Scientist: An exposed phenylalanine sits among the helices of our target, a leucine-rich repeat-containing protein from Pseudomonadota, with lysines and arginines nearby. We are pairing it with a 67-residue minibinder.

The target sequence: MTELEQQYRQLSFDQRMEMALAADLEPCWRPFLVRDQHAQVKAYFSRRLDLQPDEVALLLADPNQTVRLNCAKRPDLTPEQVAACVNDRDPNLRYFVARNPLLSEDQREQLMDDEDELVRIAVRKGPKQRGTRARPGQAEMIR

The starting binder: MKKITLSIFITNLKNGIYRVEFIVDVSDDDDDDGSDHSYVITRTIDIDEDDLEDILDIALDLLEDVD

Modelled complex:
């Protein structure tokens, strides 16, 4: 067990939650946050706009649906990651990716025939521009 | 006349996550023949506090679905 791993395991739940959203997060903690055993820590970490591609990939594969849902809304998904969301078993995740601007025309046509009525309504409405809040990893924007 | 009732239940899961349960109750009592076409649609989603506007989007989409 590394010294960093020992230090991370000593942190309380509240300390890990605060770390996940810290504006000045030290990079050495990121591998632990993205793999935290508590889903709420990972859900908080998934809010960050400065996630690296491998961090996004891990969060999209997370067993917790809320963690994956936060990722489905992201503007920085790869085409493969968008495809994974389009084919997710959870209709809530398909519902949100249906309005992601990264959706391809073929994926739009697929979701037009989705079994879930809300997914079909969402894709018909087209891409959604999301309002921004101050989030770690991005310059602050006006709300 | 078709009656549509939407109920929204919100549970604070703490730390900026809210569990939102949408319950749409649809009943149609316009027929005298005793037909009952009532049904309920439920949808549950955990919504990040940064995305609370999604609650309205889902509510309106659910109401559009049953219309």
């Amino acid at each position: 067990m590394t010294e960093l791993e020992q230090q991370y395991r000593q942190l309380s739940f509240d300390q890990r939650m605060e770390m996940a959203l810290a504006a000045d997060l030290e990079p050495c903690w990121r591998p632990f946050l993205v793999r935290d055993q508590h889903a709420q820590v990972k859900a908080y970490f998934s809010r960050r706009l400065d996630l690296q591609p491998d961090e996004v990939a891990l969060l999209l594969a997370d067993p917790n649906q809320t963690v994956r849902l936060n990722c489905a809304k992201r503007p920085d998904l790869t085409p493969e990651q968008v495809a994974a969301c389009v084919n997710d078993r959870d209709p809530n995740l398909r519902y949100f990716v249906a309005r992601n601007p990264l959706l391809s025309e073929d994926q739009r046509e697929q979701l037009m025939d989705d079994e879930d009525e809300l997914v079909r309504i969402a894709v018909r409405k087209g891409p959604k521009q999301r309002g921004t809040r101050a989030r770690p990893g991005q310059a602050e924007m006006i709300r | 006349m078709k009656k549509i009732t939407l109920s929204i239940f919100i549970t604070n899961l703490k730390n900026g996550i809210y569990r939102v349960e949408f319950i749409v109750d649809v009943s149609d009592d316009d027929d005298d023949d005793g037909s009952d076409h009532s049904y309920v649609i439920t949808r549950t989603i955990d919504i990040d506090e940064d995305d609370l506007e999604d609650i309205l989007d889902i509510a309106l989409d659910l109401l559009e679905d049953v219309d």

How do they meet?

Colleague: That phenylalanine is the target's F96. The binder lays its third strand and its helix across this face, with a loop after its first strand reaching the target's Q40 and Y44. Every structure and outcome here comes from computer prediction, with nothing measured in a lab.

Scientist: What does E64→D, in the binder's helix, do?

Colleague: Predicted binding is essentially unchanged. The shorter aspartate only grazes the target's I121 and gives up glutamate's salt bridges to R124 and K125, so those seem dispensable. E64 stays.

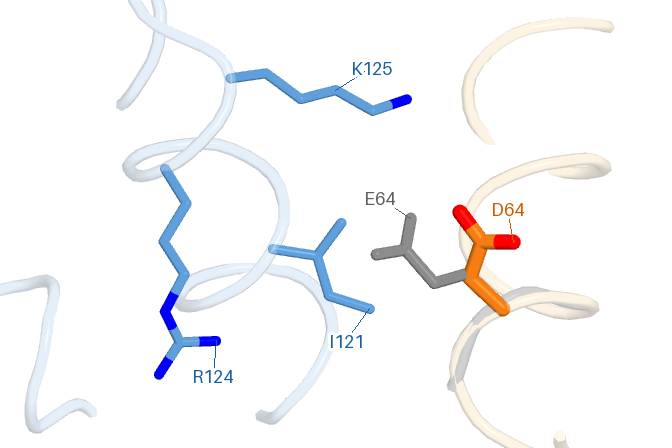
E64→D beside the target's I121, R124 and K125, with the old side chain gray, the new one orange and target residues blue. Only one of the repeated predictions is pictured each time, with dashes for its possible hydrogen bonds; some don't hold up in repeat predictions, and the text doesn't count them.

Scientist: And R43→Q in the third strand, with E53→G in the helix?

Colleague: That variant is a far poorer predicted binder, with no reliable placement on the target. Binder R43 normally hydrogen-bonds to the target's N92 and P91 backbone, pairs with D116 and rests on L118, while binder E53 pairs with the target's K128. Glutamine lacks the charge and glycine can loosen a helix, so either could be responsible.

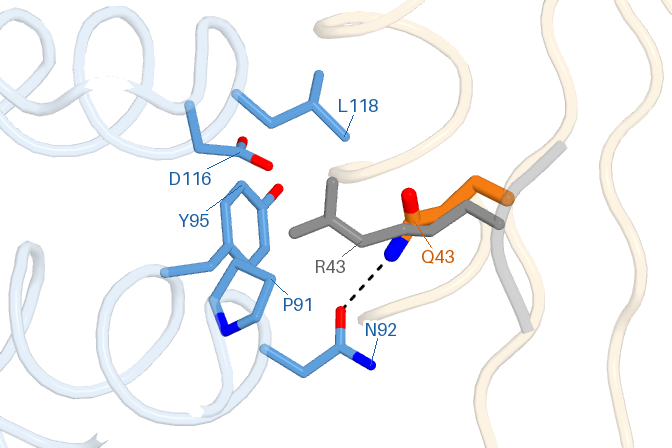
R43→Q near the target's P91, N92, D116 and L118.

Scientist: What about E49→P, in the loop before the helix, with E53→S?

Colleague: The pair is computed to be neutral and is not kept. Proline abandons the salt bridge to the target's R47, and serine holds K128 by a hydrogen bond instead. Binder D57 picks up the target's R99, which may compensate, but neither glutamate looks essential.

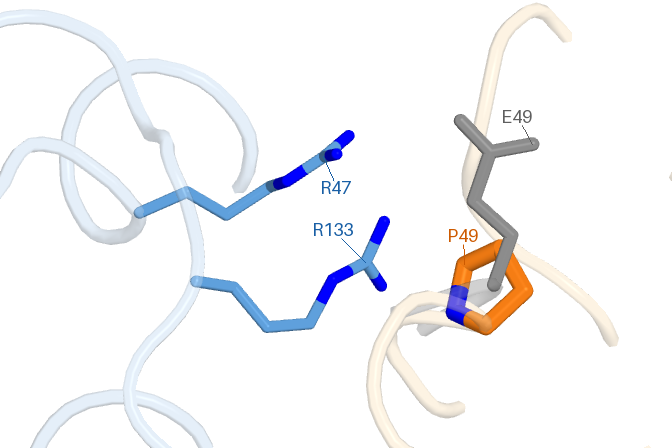
E49→P near the target's R47 and R133.

Scientist: D46→S, in the third strand?

Colleague: It makes no real difference to predicted binding, so D46 stays. Aspartate touches and hydrogen-bonds to the target's T66, whereas serine makes a backbone hydrogen bond with Q65, apparently an even trade.

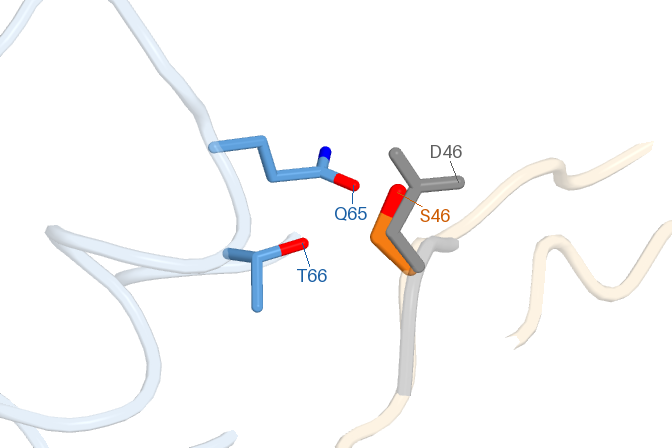
D46→S beside the target's Q65 and T66.

Scientist: Suppose we combine N15→Y, in the loop after the first strand, with D48→K in the third.

Colleague: Together they are predicted to diminish binding. Tyrosine lies against the target's F13 and H38, forfeiting asparagine's hydrogen bonds with Q40 and Y44. Lysine puts a positive charge beside the target's R47, where aspartate made a salt bridge. Both are plausible costs, and this variant cannot separate them.

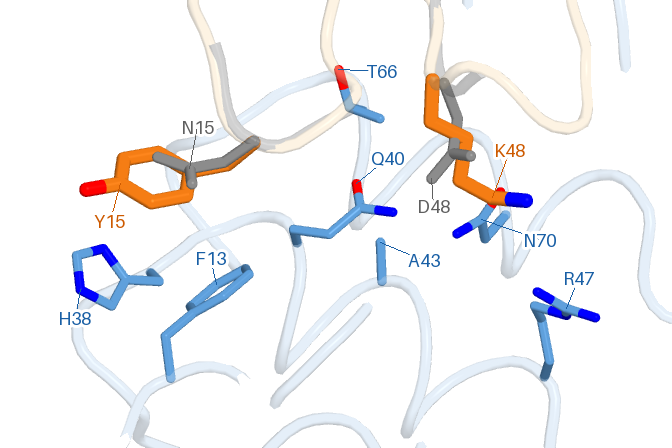
N15→Y and D48→K, with the old binder laid onto the new pose, near the target's F13, H38, Q40, R47 and N70.

Scientist: How does I45→N, in the third strand, fare?

Colleague: It is computed to be strongly unfavorable. Isoleucine nestles against the target's N92 and F96. Asparagine retains only F96, the binder shifts, and its distant hydrogen bonds with the target's Q40 and Y44 backbone contacts are disturbed. A polar amide probably suits this aromatic patch badly.

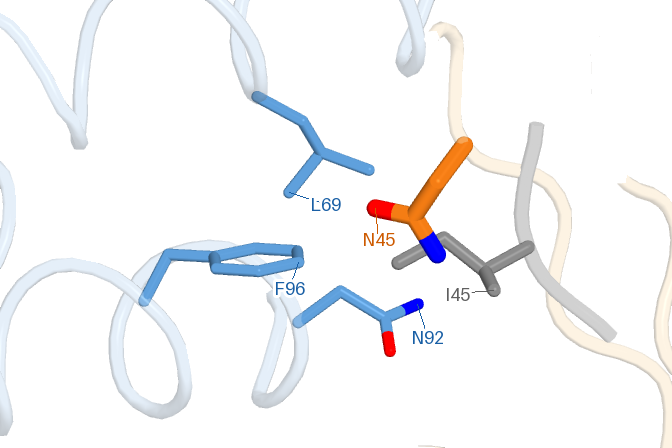
I45→N among the target's L69, N92 and F96.

Scientist: And E49→D together with D54→N in the helix?

Colleague: This is a poorer predicted binder. Position 49 keeps its salt bridge to the target's R47. Position 54 stays against F96 but swaps salt bridges with the target's K73, K128 and R130 for a hydrogen bond to K128. Losing charge in that basic cluster is the likelier cause, though it is not isolated.

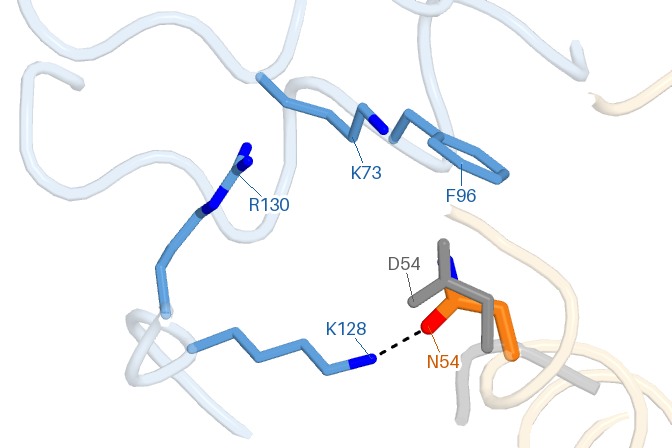
D54→N near the target's K73, F96, K128 and R130.

Scientist: What happens with R43→M plus D51→S, in the loop before the helix?

Colleague: The combination is computed to be unfavorable. Methionine preserves the contact with the target's L118 but none of arginine's polar bonds. Serine hydrogen-bonds to the target's K73, where aspartate formed salt bridges with K73, R130 and R135. Each edit removes a well-matched charge, so both may contribute.

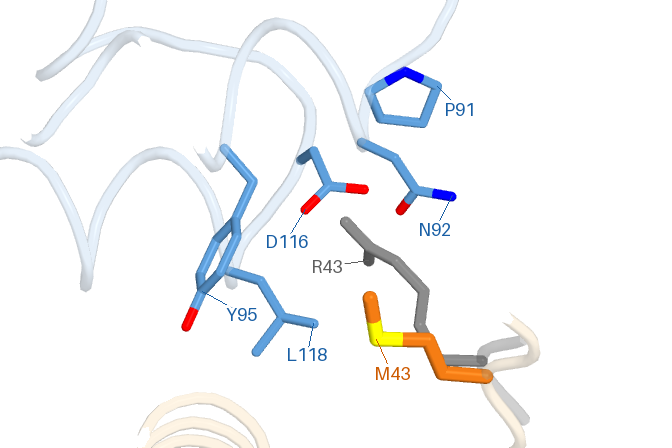
R43→M near the target's P91, N92, D116 and L118.

Scientist: What if D46→S comes with L62→F in the helix?

Colleague: The edits are predicted to diminish binding. Serine hydrogen-bonds with the target's Q65 and T66 and was neutral alone, which points toward the phenylalanine. It meets the target's L118 just as leucine does, so the contacts give no clear reason, though the ring may be too bulky.

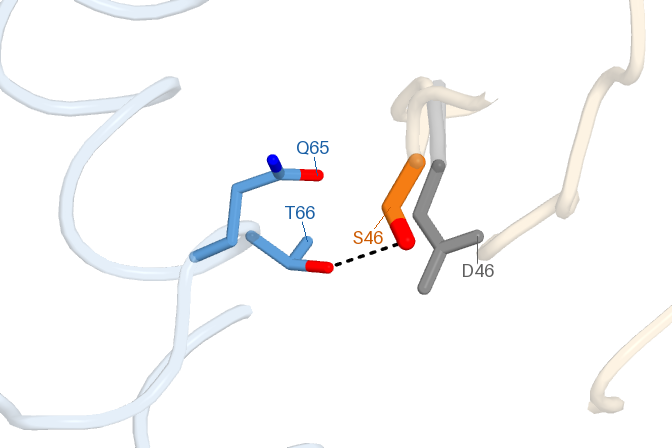
D46→S next to the target's Q65 and T66.

Scientist: I45→R with E64→L?

Colleague: That is a much poorer predicted binder, and it settles into no trustworthy arrangement. Arginine brings a long, charged chain to where isoleucine met the target's F96, and leucine cannot pair with R124 or K125. Since E64→D shed those salt bridges harmlessly, I suspect position 45, without proof.

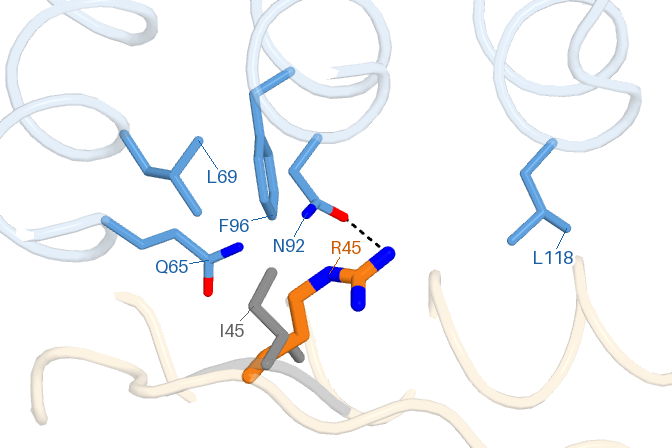
I45→R near the target's L69, N92 and F96.

Scientist: What does D48→M do?

Colleague: It is predicted to boost binding, and this variant becomes the best design so far. Aspartate had a salt bridge to the target's R47 and a hydrogen bond to N70. Methionine instead fits against the target's A43, Y44, R47 and T66, while binder D51 takes up a salt bridge with R47. Covering that partly nonpolar surface seems worth more than the polar bonds surrendered.

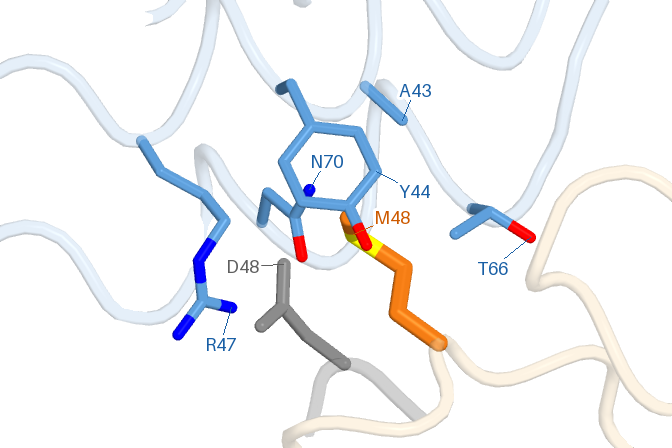
D48→M among the target's A43, Y44, R47, T66 and N70.

Scientist: With M48 in place, how about R43→Q and E53→P?

Colleague: They are computed to be highly unfavorable. Glutamine still reaches the target's N92 and L118 but loses D116 and P91. Proline drops the salt bridges to the target's K128 and R130 and could distort the binder's helix. Every variant replacing R43 has suffered, although always with a second edit present.

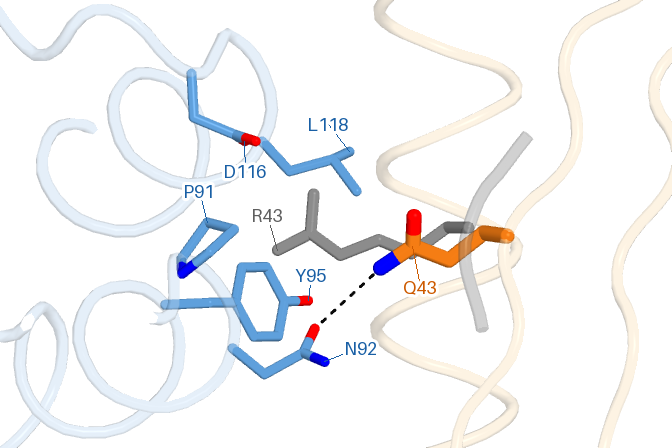
R43→Q beside the target's P91, N92, D116 and L118.

Scientist: And E53→N alone?

Colleague: Predicted binding holds about level, and E53 is retained. Asparagine has no lasting contact with the target, so the salt bridges to K128 and R130 appear optional. That strengthens the case for R43, though glycine and proline could have backbone costs of their own.

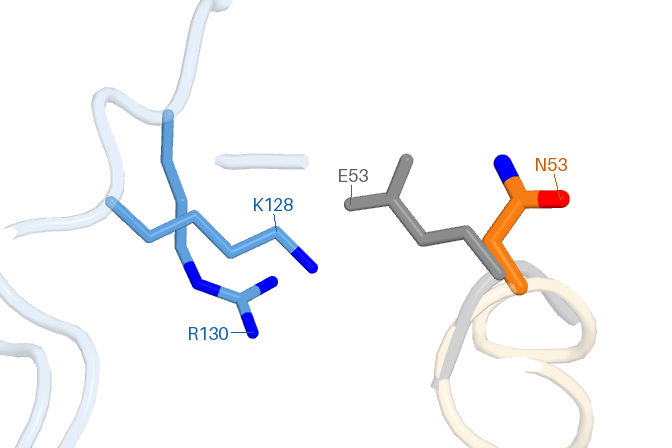
E53→N near the target's K128 and R130.

Scientist: What about D57→E, in the helix?

Colleague: The edit is computed to be neutral, so it is left out. The longer glutamate keeps the target's K128 and also reaches R99, while binder E64 loses the target's K125. The extra reach brings no evident net gain.

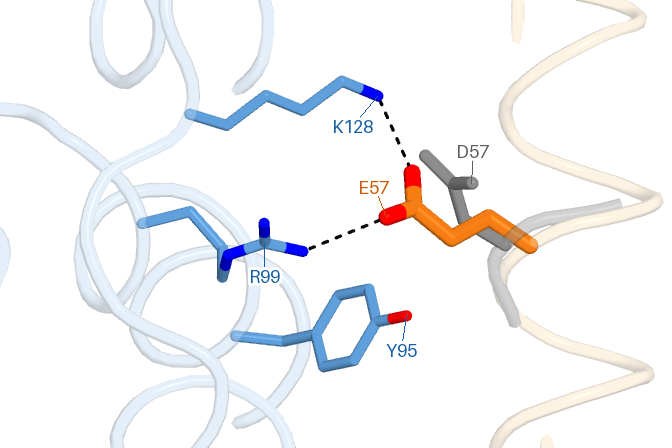
D57→E near the target's Y95, R99 and K128.

Scientist: Its neighbor, I58→K?

Colleague: It is predicted to diminish binding sharply. Lysine lies against the target's Y95, as isoleucine does, but also hydrogen-bonds to N92, and binder R43 loses its hydrogen bonds to the target's N92 and P91. The new positive charge probably competes with that arginine in a spot better suited to hydrocarbon.

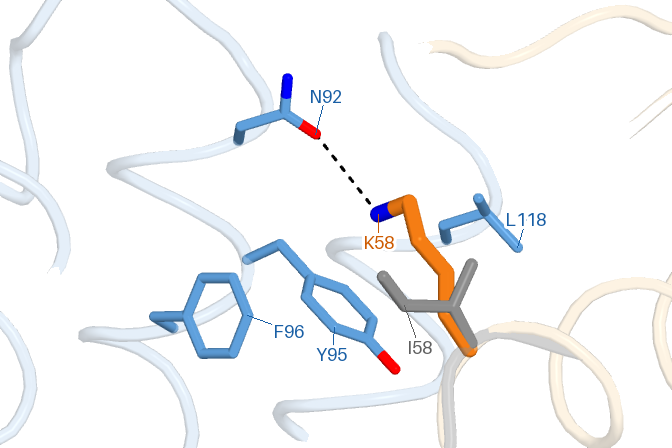
I58→K among the target's N92, Y95, F96 and L118.

Scientist: What comes of I45→V with D46→T?

Colleague: This is a better predicted binder and now the best design so far. Valine keeps the target's N92 and F96 while letting go of L69. Threonine touches and hydrogen-bonds to the target's T66, replacing backbone bonds with Q65 and T66. Binder L13, K14 and N15 also gain hydrogen bonds to the target's Q40. Both new residues are beta-branched, which suits a strand and may seat it better, but neither can be credited alone.

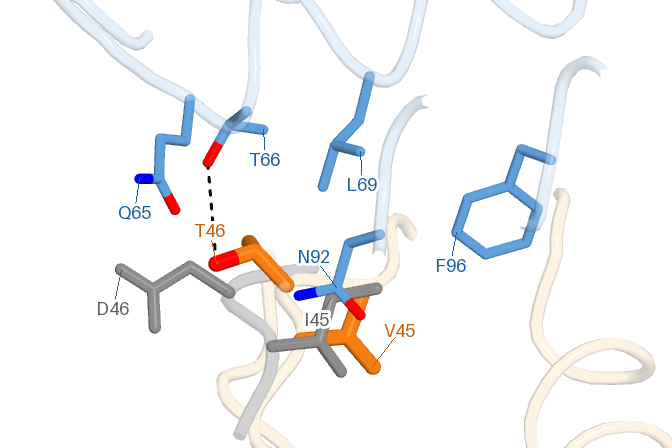
I45→V and D46→T near the target's Q65, T66, L69, N92 and F96.

Scientist: From there, I47→V in the same strand?

Colleague: It is computed to be very unfavorable. Isoleucine has no persistent target contact, and valine merely brushes the target's T66, so local contacts do not explain it. Binder residues 13 to 15 lose their hydrogen bonds to the target's Q40, suggesting that I47 may support the binder's own shape.

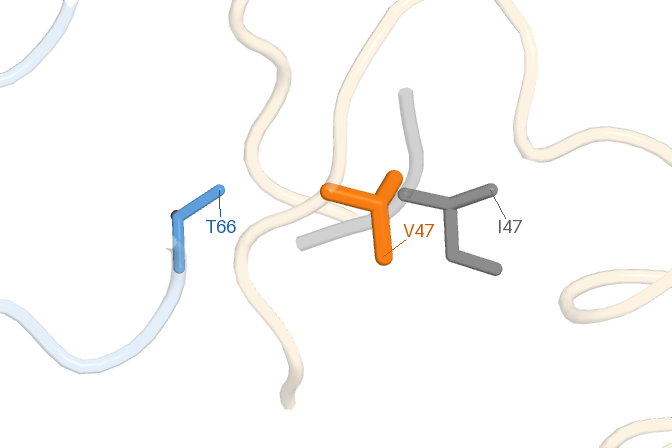
I47→V beside the target's T66.

Scientist: How does I58→M turn out?

Colleague: It gives a poorer predicted binder. Methionine keeps the target's Y95 and adds F96, but binder V45 loses F96, and binder T46 and I17 no longer rest against the target's T66 and Y44. Like lysine, this longer, unbranched chain seems to unsettle its neighbors.

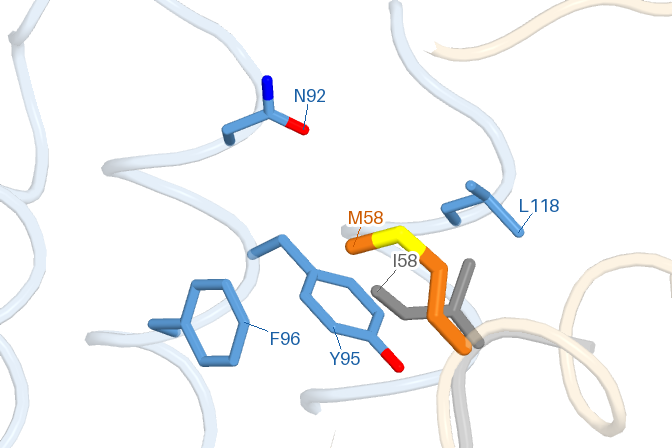
I58→M near the target's N92, Y95, F96 and L118.

Scientist: And D57→E on this background?

Colleague: Again, predicted binding scarcely moves, and D57 stays. Glutamate pairs with the target's R99 as well as K128, but binder V45 slips off the target's F96, perhaps cancelling any benefit.

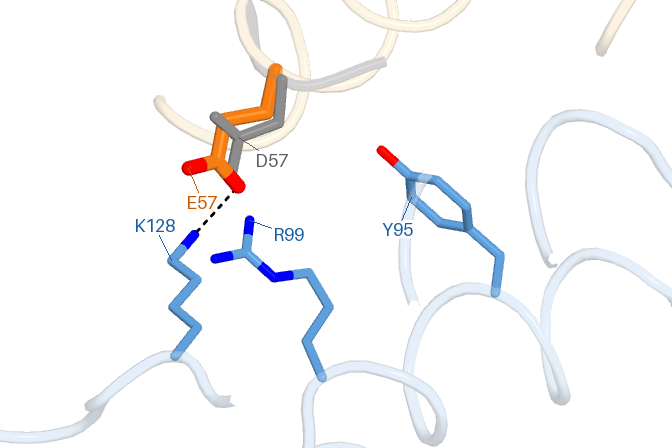
D57→E beside the target's Y95, R99 and K128.

Scientist: Which design comes out best overall?

Colleague: The one carrying I45→V, D46→T and D48→M. It is a far better predicted binder than the start, with a confidently modelled interface.

Its sequence: MKKITLSIFITNLKNGIYRVEFIVDVSDDDDDDGSDHSYVITRTVTIMEDDLEDILDIALDLLEDVD

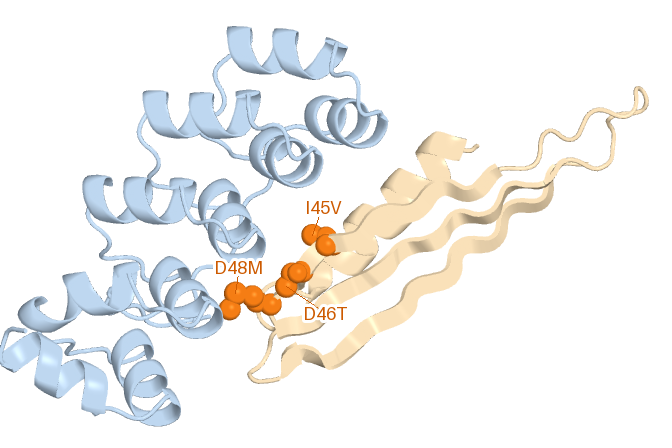
The final complex, with the target pale blue, the binder pale orange and side chains that differ from the start as orange spheres.

Scientist: So what does this target want from a binder?

Colleague: The predictions favor a nonpolar center flanked by well-placed polar groups. That means a branched hydrophobic residue at binder position 45 against the target's F96, isoleucine at 58 against Y95, and methionine at 48 over A43, Y44 and R47. Threonine at 46 suits the target's T66, at least alongside V45. Isoleucine at 47 matters despite little contact, and leucine appears preferable to phenylalanine at 62.

On the evidence of paired edits, the predictions also favor binder R43 for the target's P91, N92 and D116, binder N15 for Q40 and Y44, and aspartates at 51 and 54 for the basic cluster around K73 and R130. Binder positions 49, 53, 57 and 64 tolerate some change. They argue against polar or charged side chains at 45, long unbranched ones at 58, trimming 47, and probably a positive charge beside the target's R47.